# Residue replacements in a minibinder against a GNAT family acetyltransferase

The target is an acetyltransferase of the GNAT family from Eubacteriales, and the binder is a 92-residue miniprotein. All structures and effects described here come from computation, not experiment.

Target sequence: MFLVYEMEYLHPVNDKTSIQMIPFSSKYQEEYKRIYNKCYHEMRQALKIEPVDYIQDDSFFESCMDKVFLFVSGEEIIGSVAFKDNEIDDLIVNAKYQSQGYGKQILLWALENIKKEKIILHVAEWNKKAIELYRKNGFEIINTIKIDNE

Starting design: SMVRKEVLELLDEAEEALKEVLSKTEDPSFRKLLERFIRLIRIIRRNIGNFDEDKLRIFRRLLIEAIELAKTNPSRLGVVFNEVHKAAFPNH

This is the structural model for those sequences.
Amino acid sequence: MFLVYEMEYLHPVNDKTSIQMIPFSSKYQEEYKRIYNKCYHEMRQALKIEPVDYIQDDSFFESCMDKVFLFVSGEEIIGSVAFKDNEIDDLIVNAKYQSQGYGKQILLWALENIKKEKIILHVAEWNKKAIELYRKNGFEIINTIKIDNE
Amino acid sequence: SMVRKEVLELLDEAEEALKEVLSKTEDPSFRKLLERFIRLIRIIRRNIGNFDEDKLRIFRRLLIEAIELAKTNPSRLGVVFNEVHKAAFPNH
């Protein structure tokens, strides 16, 4: 059993970002699979969520085409964010580039590009670093969901 | 609530539709996907009281799509599985 927080962007920030993000394309799908599964492996294992590596086959990437945006350097993905309608989904930073401020820059980019009055996300309680990032950037916990996956 | 009851009925219908596809499927990878989808449906049913109405409306839409695809185009079920899984286990 674990907790998931729903967070809402209630305290708009004035911070700006200069990064440019591009839409997902099949050129990046193997690199995206690698960084995605790497970033979530420990958490999914700890929370007993199966499959431990979420991206198992190419059917996942069909859902990416409309909502995933990438921050890249050449062929390498620095990080990514997904959003659709008013919800921010996976925000990931390649393990190689973590702890360098890219998570905030990618979040700020998403906030500038979502054209909705209400912006929400969901994050597992386990992921304290992500919760802190969101809380420092205008998000507040508005609901708690209990999941019993055993 | 009415939406909660609707989702419970759709969970049962989706599980039966996926079992039917599973009974006709020999490809090991596709069999794994179907087994995972059925397991996910059971997890959602166990947690049905913990989801708010906005989440339940998302499940309703996705389960209707899953039931239809199971009958008409089962090869597309992977896409819907990913969406249902995300709705249940968001941003981790």

The starting design sits on the target mainly through helices 2 and 4 and the loops that follow them. Binder residues R46, N47, N50 and F51 lie along the target's C-terminal stretch, from I145 to D148. Helix 4 faces target Y54, F60 and E62, and its K86 forms salt bridges with target D89 and D90. In the binder's tail, F89 rests against target F2, I49, I147 and N149, and P90 against target V4 and H122.

Each step makes one replacement in the binder and is compared with the best design so far.

## Step 1: R76→P

The predicted effect of R76→P is a large reduction in binding. Binder R76, in helix 4, forms a salt bridge with target E62, whereas the proline variant cannot be placed on the target with confidence. Proline removes the charge and lacks a backbone amide hydrogen, so it may also distort the helix.

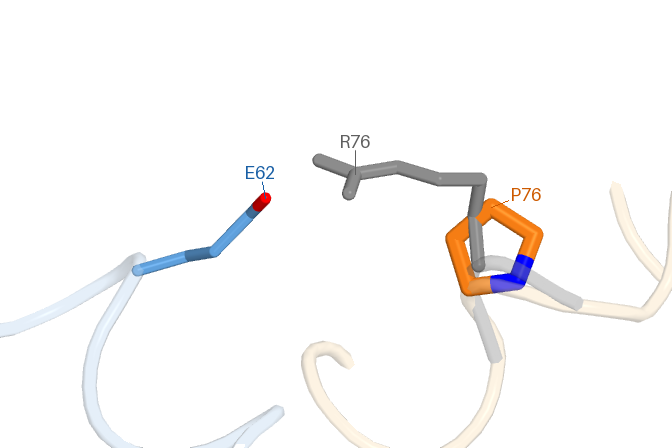
Close-up of R76→P beside target E62, with the old side chain in gray, the new one in orange and target residues in blue. Only one of the repeated predictions is pictured each time, with dashes for its possible hydrogen bonds; some don't hold up in repeat predictions, and the text doesn't count them.

## Step 2: N82→E

The modelled grip of the N82→E variant loosens. In helix 4, binder N82 hydrogen-bonds through its backbone to target Y54 and lies against target F60. Glutamate engages Y54 further but leaves F60, and the bond from binder H85 to target R44 and the salt bridge from binder E83 to target K67 disappear. Despite new tail contacts, an added negative charge may be poorly suited to this aromatic patch.

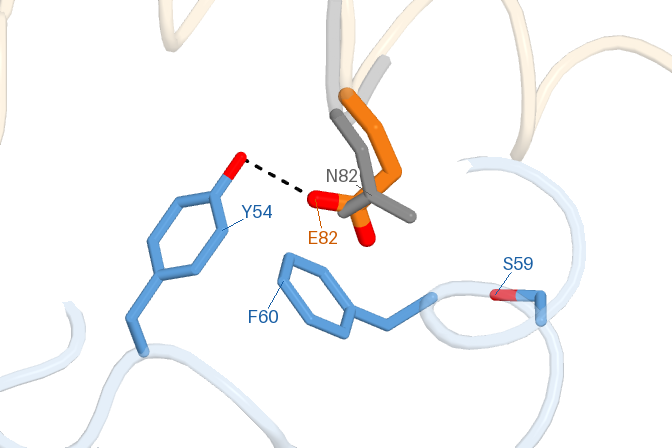
N82→E with target Y54, S59 and F60.

## Step 3: G78→L

With G78→L, binding is expected to decrease. Binder G78, in helix 4, only grazes target S59. Leucine presses against that serine and the tail gains contacts, but binder F51, D52 and V79 lose theirs with target I145, N143 and E62, respectively. Hydrophobic bulk probably earns little on this polar surface.

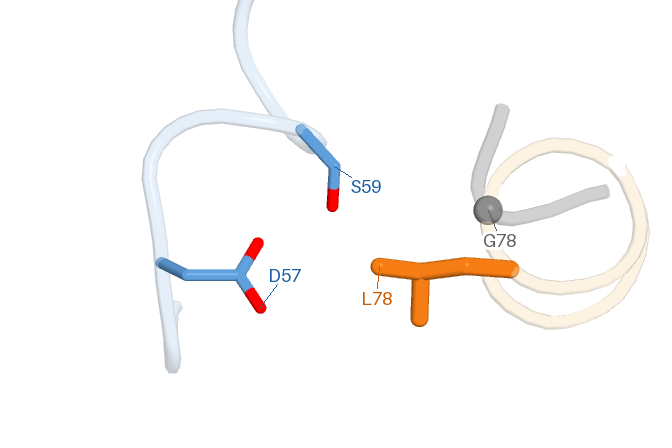
G78→L with target D57 and S59.

## Step 4: D52→G

For D52→G, the computed verdict is weaker binding. Binder D52, in the loop after helix 2, hydrogen-bonds to target N143 while sitting near the like charge of target E6. Glycine makes no stable contact. Any relief of repulsion appears to be outweighed by the lost bond or a more flexible loop.

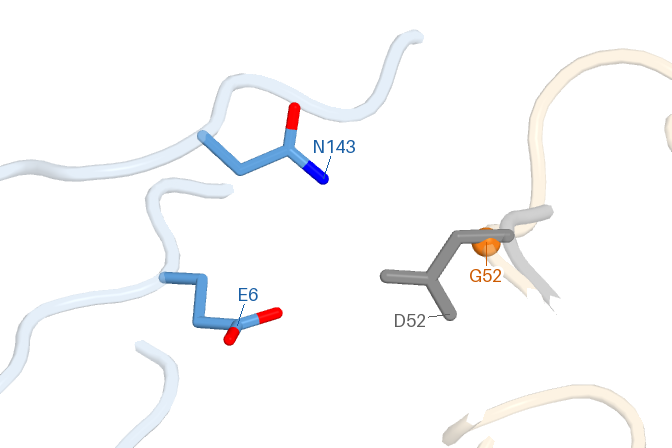
D52→G with target E6 and N143.

## Step 5: R36→T

R36→T yields a binder predicted to grip about as firmly as the best design so far. Binder R36, in helix 2, leans on target P51, while the shorter threonine only brushes P51 and E50. The salt bridge from binder E83 to target K67 also goes, suggesting that neither contact is essential. The replacement is not retained.

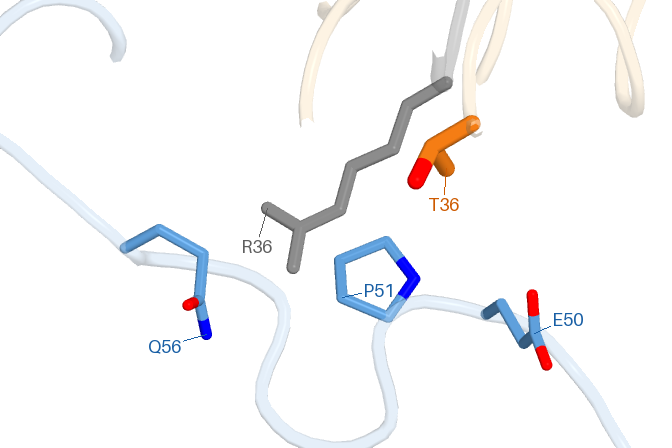
R36→T with target E50, P51 and Q56.

## Step 6: H85→R

Predicted binding is severely impaired under H85→R. Binder H85, in helix 4, hydrogen-bonds to target R44 and stacks against target Y54. With arginine, no reliable binding arrangement emerges. A long, positive side chain here would plausibly crowd and repel target R44.

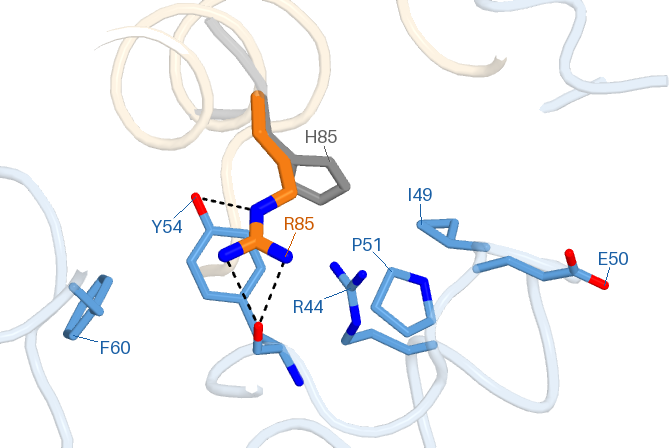
H85→R with target R44, E50 and Y54.

## Step 7: H92→Y

The computed effect of H92→Y is to reduce binding. Binder H92, the terminal residue, makes only glancing contacts around target Y40, D90 and N127, and tyrosine does no more. Meanwhile, binder F51, D52 and E83 lose contacts with target I145, N143 and K67. The larger ring may shift the binder without finding a firm seat.

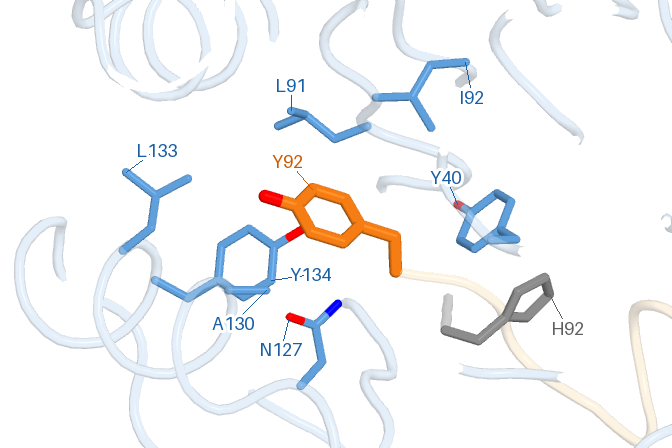
H92→Y with target Y40, N127, A130 and Y134.

## Step 8: H85→Y

The grip of the H85→Y variant is predicted to slacken. Like histidine, tyrosine bonds to target R44 and lies against target Y54. However, binder N82 trades its backbone bond to Y54 for a side-chain bond, F89 leaves target I49, and E83 loses target K67. The extra bulk seems to disturb the surrounding fit.

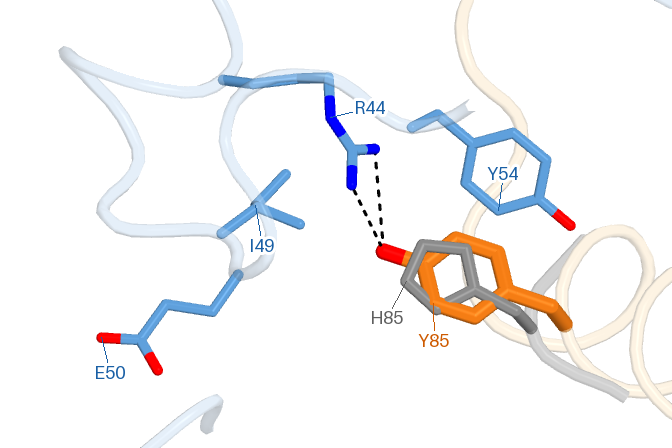
H85→Y with target R44, I49 and Y54.

## Step 9: G78→R

Once G78→R is introduced, binding is expected to increase. Where glycine barely reaches the target, arginine forms a salt bridge with target D57. The backbone of binder N91 also bonds to target Y40, although N50, F51 and D52 lose some contacts. Leucine gave a similar pattern of distant changes, so charge pairing is the likely advantage. This variant becomes the best design so far.

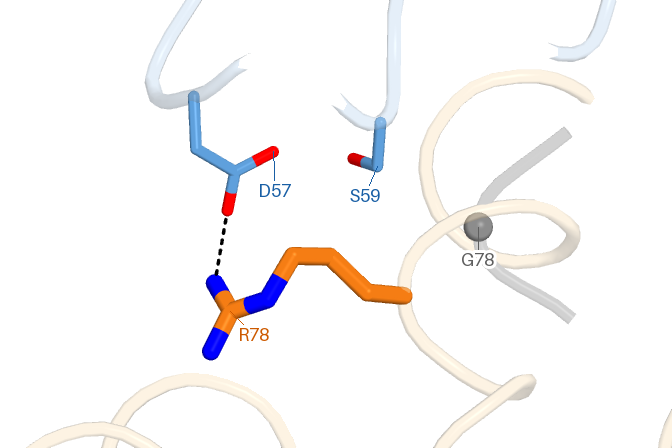
G78→R with target D57 and S59.

## Step 10: R46→E

The modelled verdict on R46→E is much weaker binding. Binder R46, in helix 2, lies against target D148 and hydrogen-bonds to its backbone. The glutamate variant has no dependable placement. Reversing the charge removes a hydrogen-bond donor and probably creates repulsion with target D148 and E150.

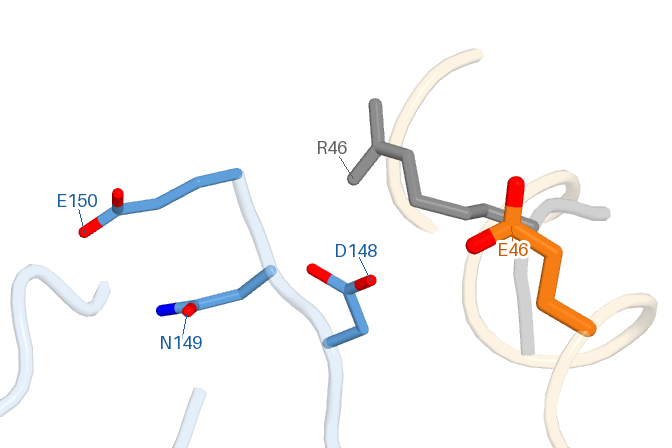
R46→E with target D148, N149 and E150.

## Step 11: R76→F

R76→F gives a binder expected to hold the target less firmly. The salt bridge to target E62 is lost and phenylalanine finds no lasting partner, although binder N50 regains its packing against target K146. Together with step 1, this suggests that the charge matters and that proline carries an additional structural cost.

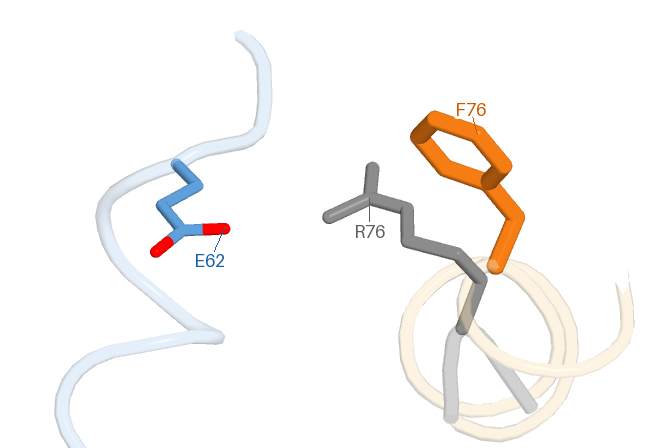
R76→F with target E62.

## Step 12: R78→D

Computed binding is impaired under R78→D. Aspartate rests against target S59 and hydrogen-bonds to it, but puts a like charge beside target D57 in place of the salt bridge. Binder N91 also loses its bond to target Y40. Gains elsewhere, including a salt bridge from binder R39 to target E50, apparently cannot compensate, supporting a positive charge at position 78.

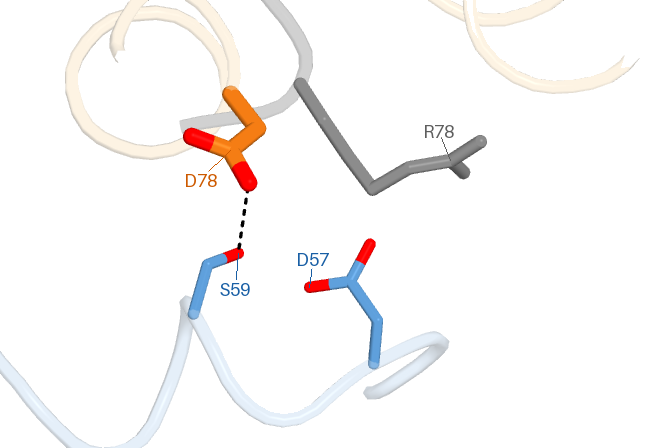
R78→D with target D57 and S59.

## Step 13: I43→E

The predicted effect of I43→E is to cut binding sharply. Binder I43, in helix 2, sits against target N149, and with glutamate the complex can no longer be modelled confidently. The replacement exchanges a nonpolar surface for a carboxylate near the target's acidic C terminus, which may both spoil packing and add repulsion.

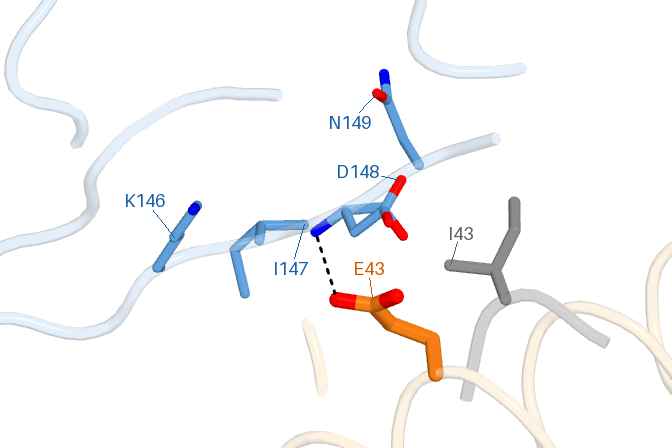
I43→E with target I147, D148 and N149.

## Step 14: F51→Y

The modelled grip of the F51→Y variant neither tightens nor loosens appreciably. Both rings pack against target I147 from the loop after helix 2, and the added hydroxyl finds no partner. Binder N91 loses hydrogen bonds to target Y40 and R44 at little apparent cost. Phenylalanine is kept.

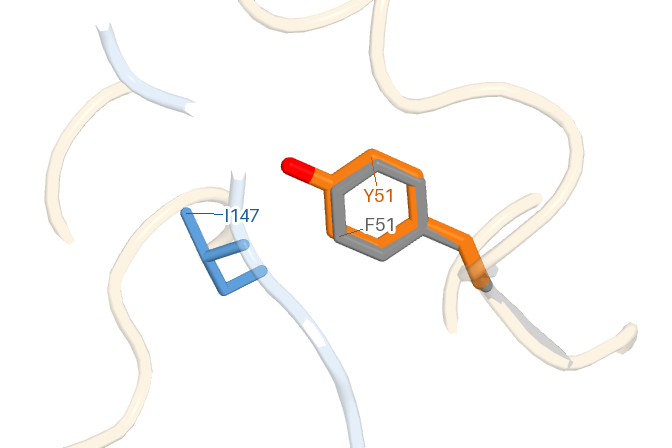
F51→Y with target I147.

## Step 15: H85→N

With H85→N, binding is expected to rise above that of the best design so far. Asparagine gives up the packing on target Y54 but keeps the bond to target R44 and adds one to the backbone of target E50. Binder R39 pairs with E50 and the tail packs more extensively, while binder N82 and K86 lose bonds to target S59 and Y36. A compact amide, able to both donate and accept hydrogen bonds, seems to fit better than the larger side chains tried here. The replacement is carried forward.

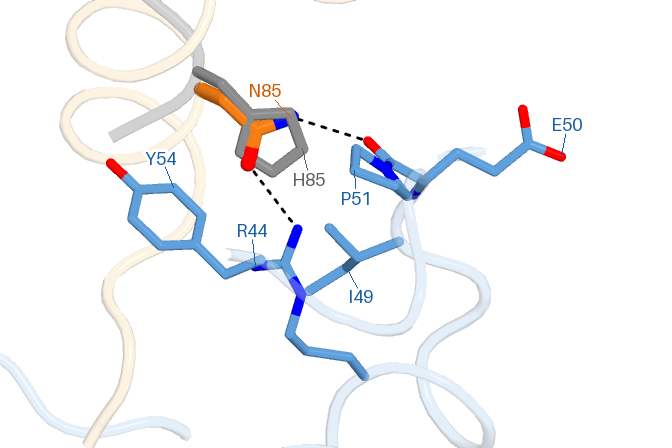
H85→N with target R44, E50 and Y54.

## Step 16: H92→G

For H92→G, the predicted verdict is improved binding. By this stage, binder H92 is closely engaged with the target, including D89, H122, V123, N127 and Y134. Glycine makes only a backbone hydrogen bond to Y134. Binder D52 recovers its bond to target N143, while N91 loses contacts with target Y36 and Y40. The contacts alone do not explain the gain, though relief of crowding would also fit the tyrosine result. The replacement is retained.

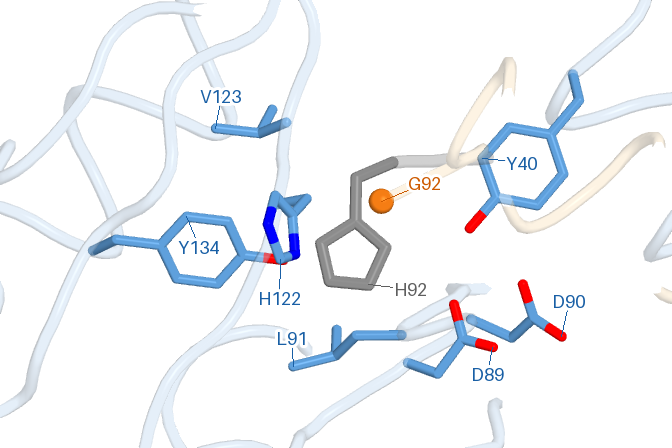
H92→G with target Y40, D89, H122 and Y134.

## Step 17: R61→A

R61→A yields a binder computed to grip about as firmly as the best design so far. Binder R61, in helix 3, lies near the like charge of target K84. Alanine removes this proximity and makes no persistent contact, while the bond from binder D52 to target N143 lapses. The repulsion may be minor, or the changes may cancel. Arginine stays.

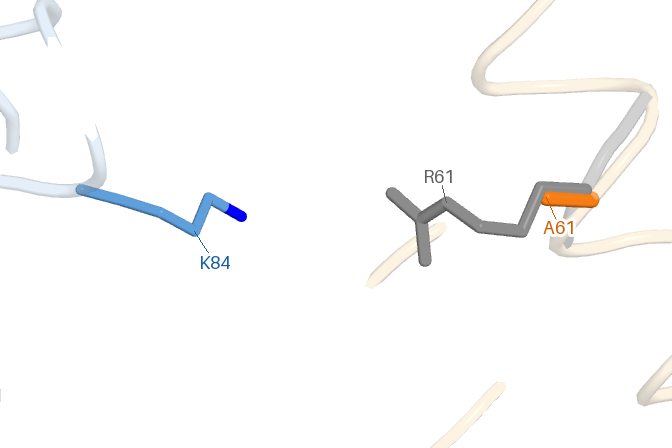
R61→A with target K84.

## The final design and the target's preferences

The best design overall combines G78→R, H85→N and H92→G. It is predicted to bind far better than the starting design, and its interface is modelled with confidence.

Final design: SMVRKEVLELLDEAEEALKEVLSKTEDPSFRKLLERFIRLIRIIRRNIGNFDEDKLRIFRRLLIEAIELAKTNPSRLRVVFNEVNKAAFPNG

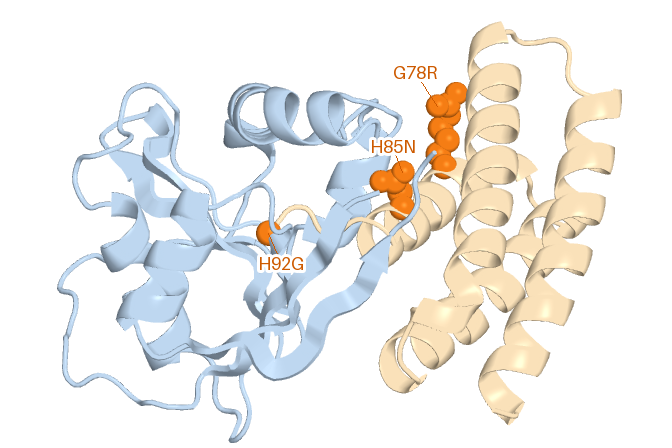
The final complex, with the target in pale blue, the binder in pale orange and side chains that differ from the start as orange spheres.

The predictions favor positive side chains facing the target's acidic residues: binder R76 at target E62, R78 at D57, and R46 at the D148–E150 stretch. They also favor nonpolar isoleucine at binder position 43, a compact amide at 85 bridging target R44 and the E50 backbone, and glycine at 92. Binder N82 and D52 fare better than the alternatives tried. Either phenylalanine or tyrosine serves at 51, and positions 36 and 61 tolerate smaller residues. Binder K86, F89 and P90 remain in the interface, but their individual contributions are untested.

The changes to avoid, according to the predictions, are acidic side chains at binder positions 43, 46, 78 and 82, hydrophobic ones at 76 and 78, and bulky ones at 85 and 92. Proline at 76 and arginine at 85 are especially disfavored, as is glutamate at 43 or 46.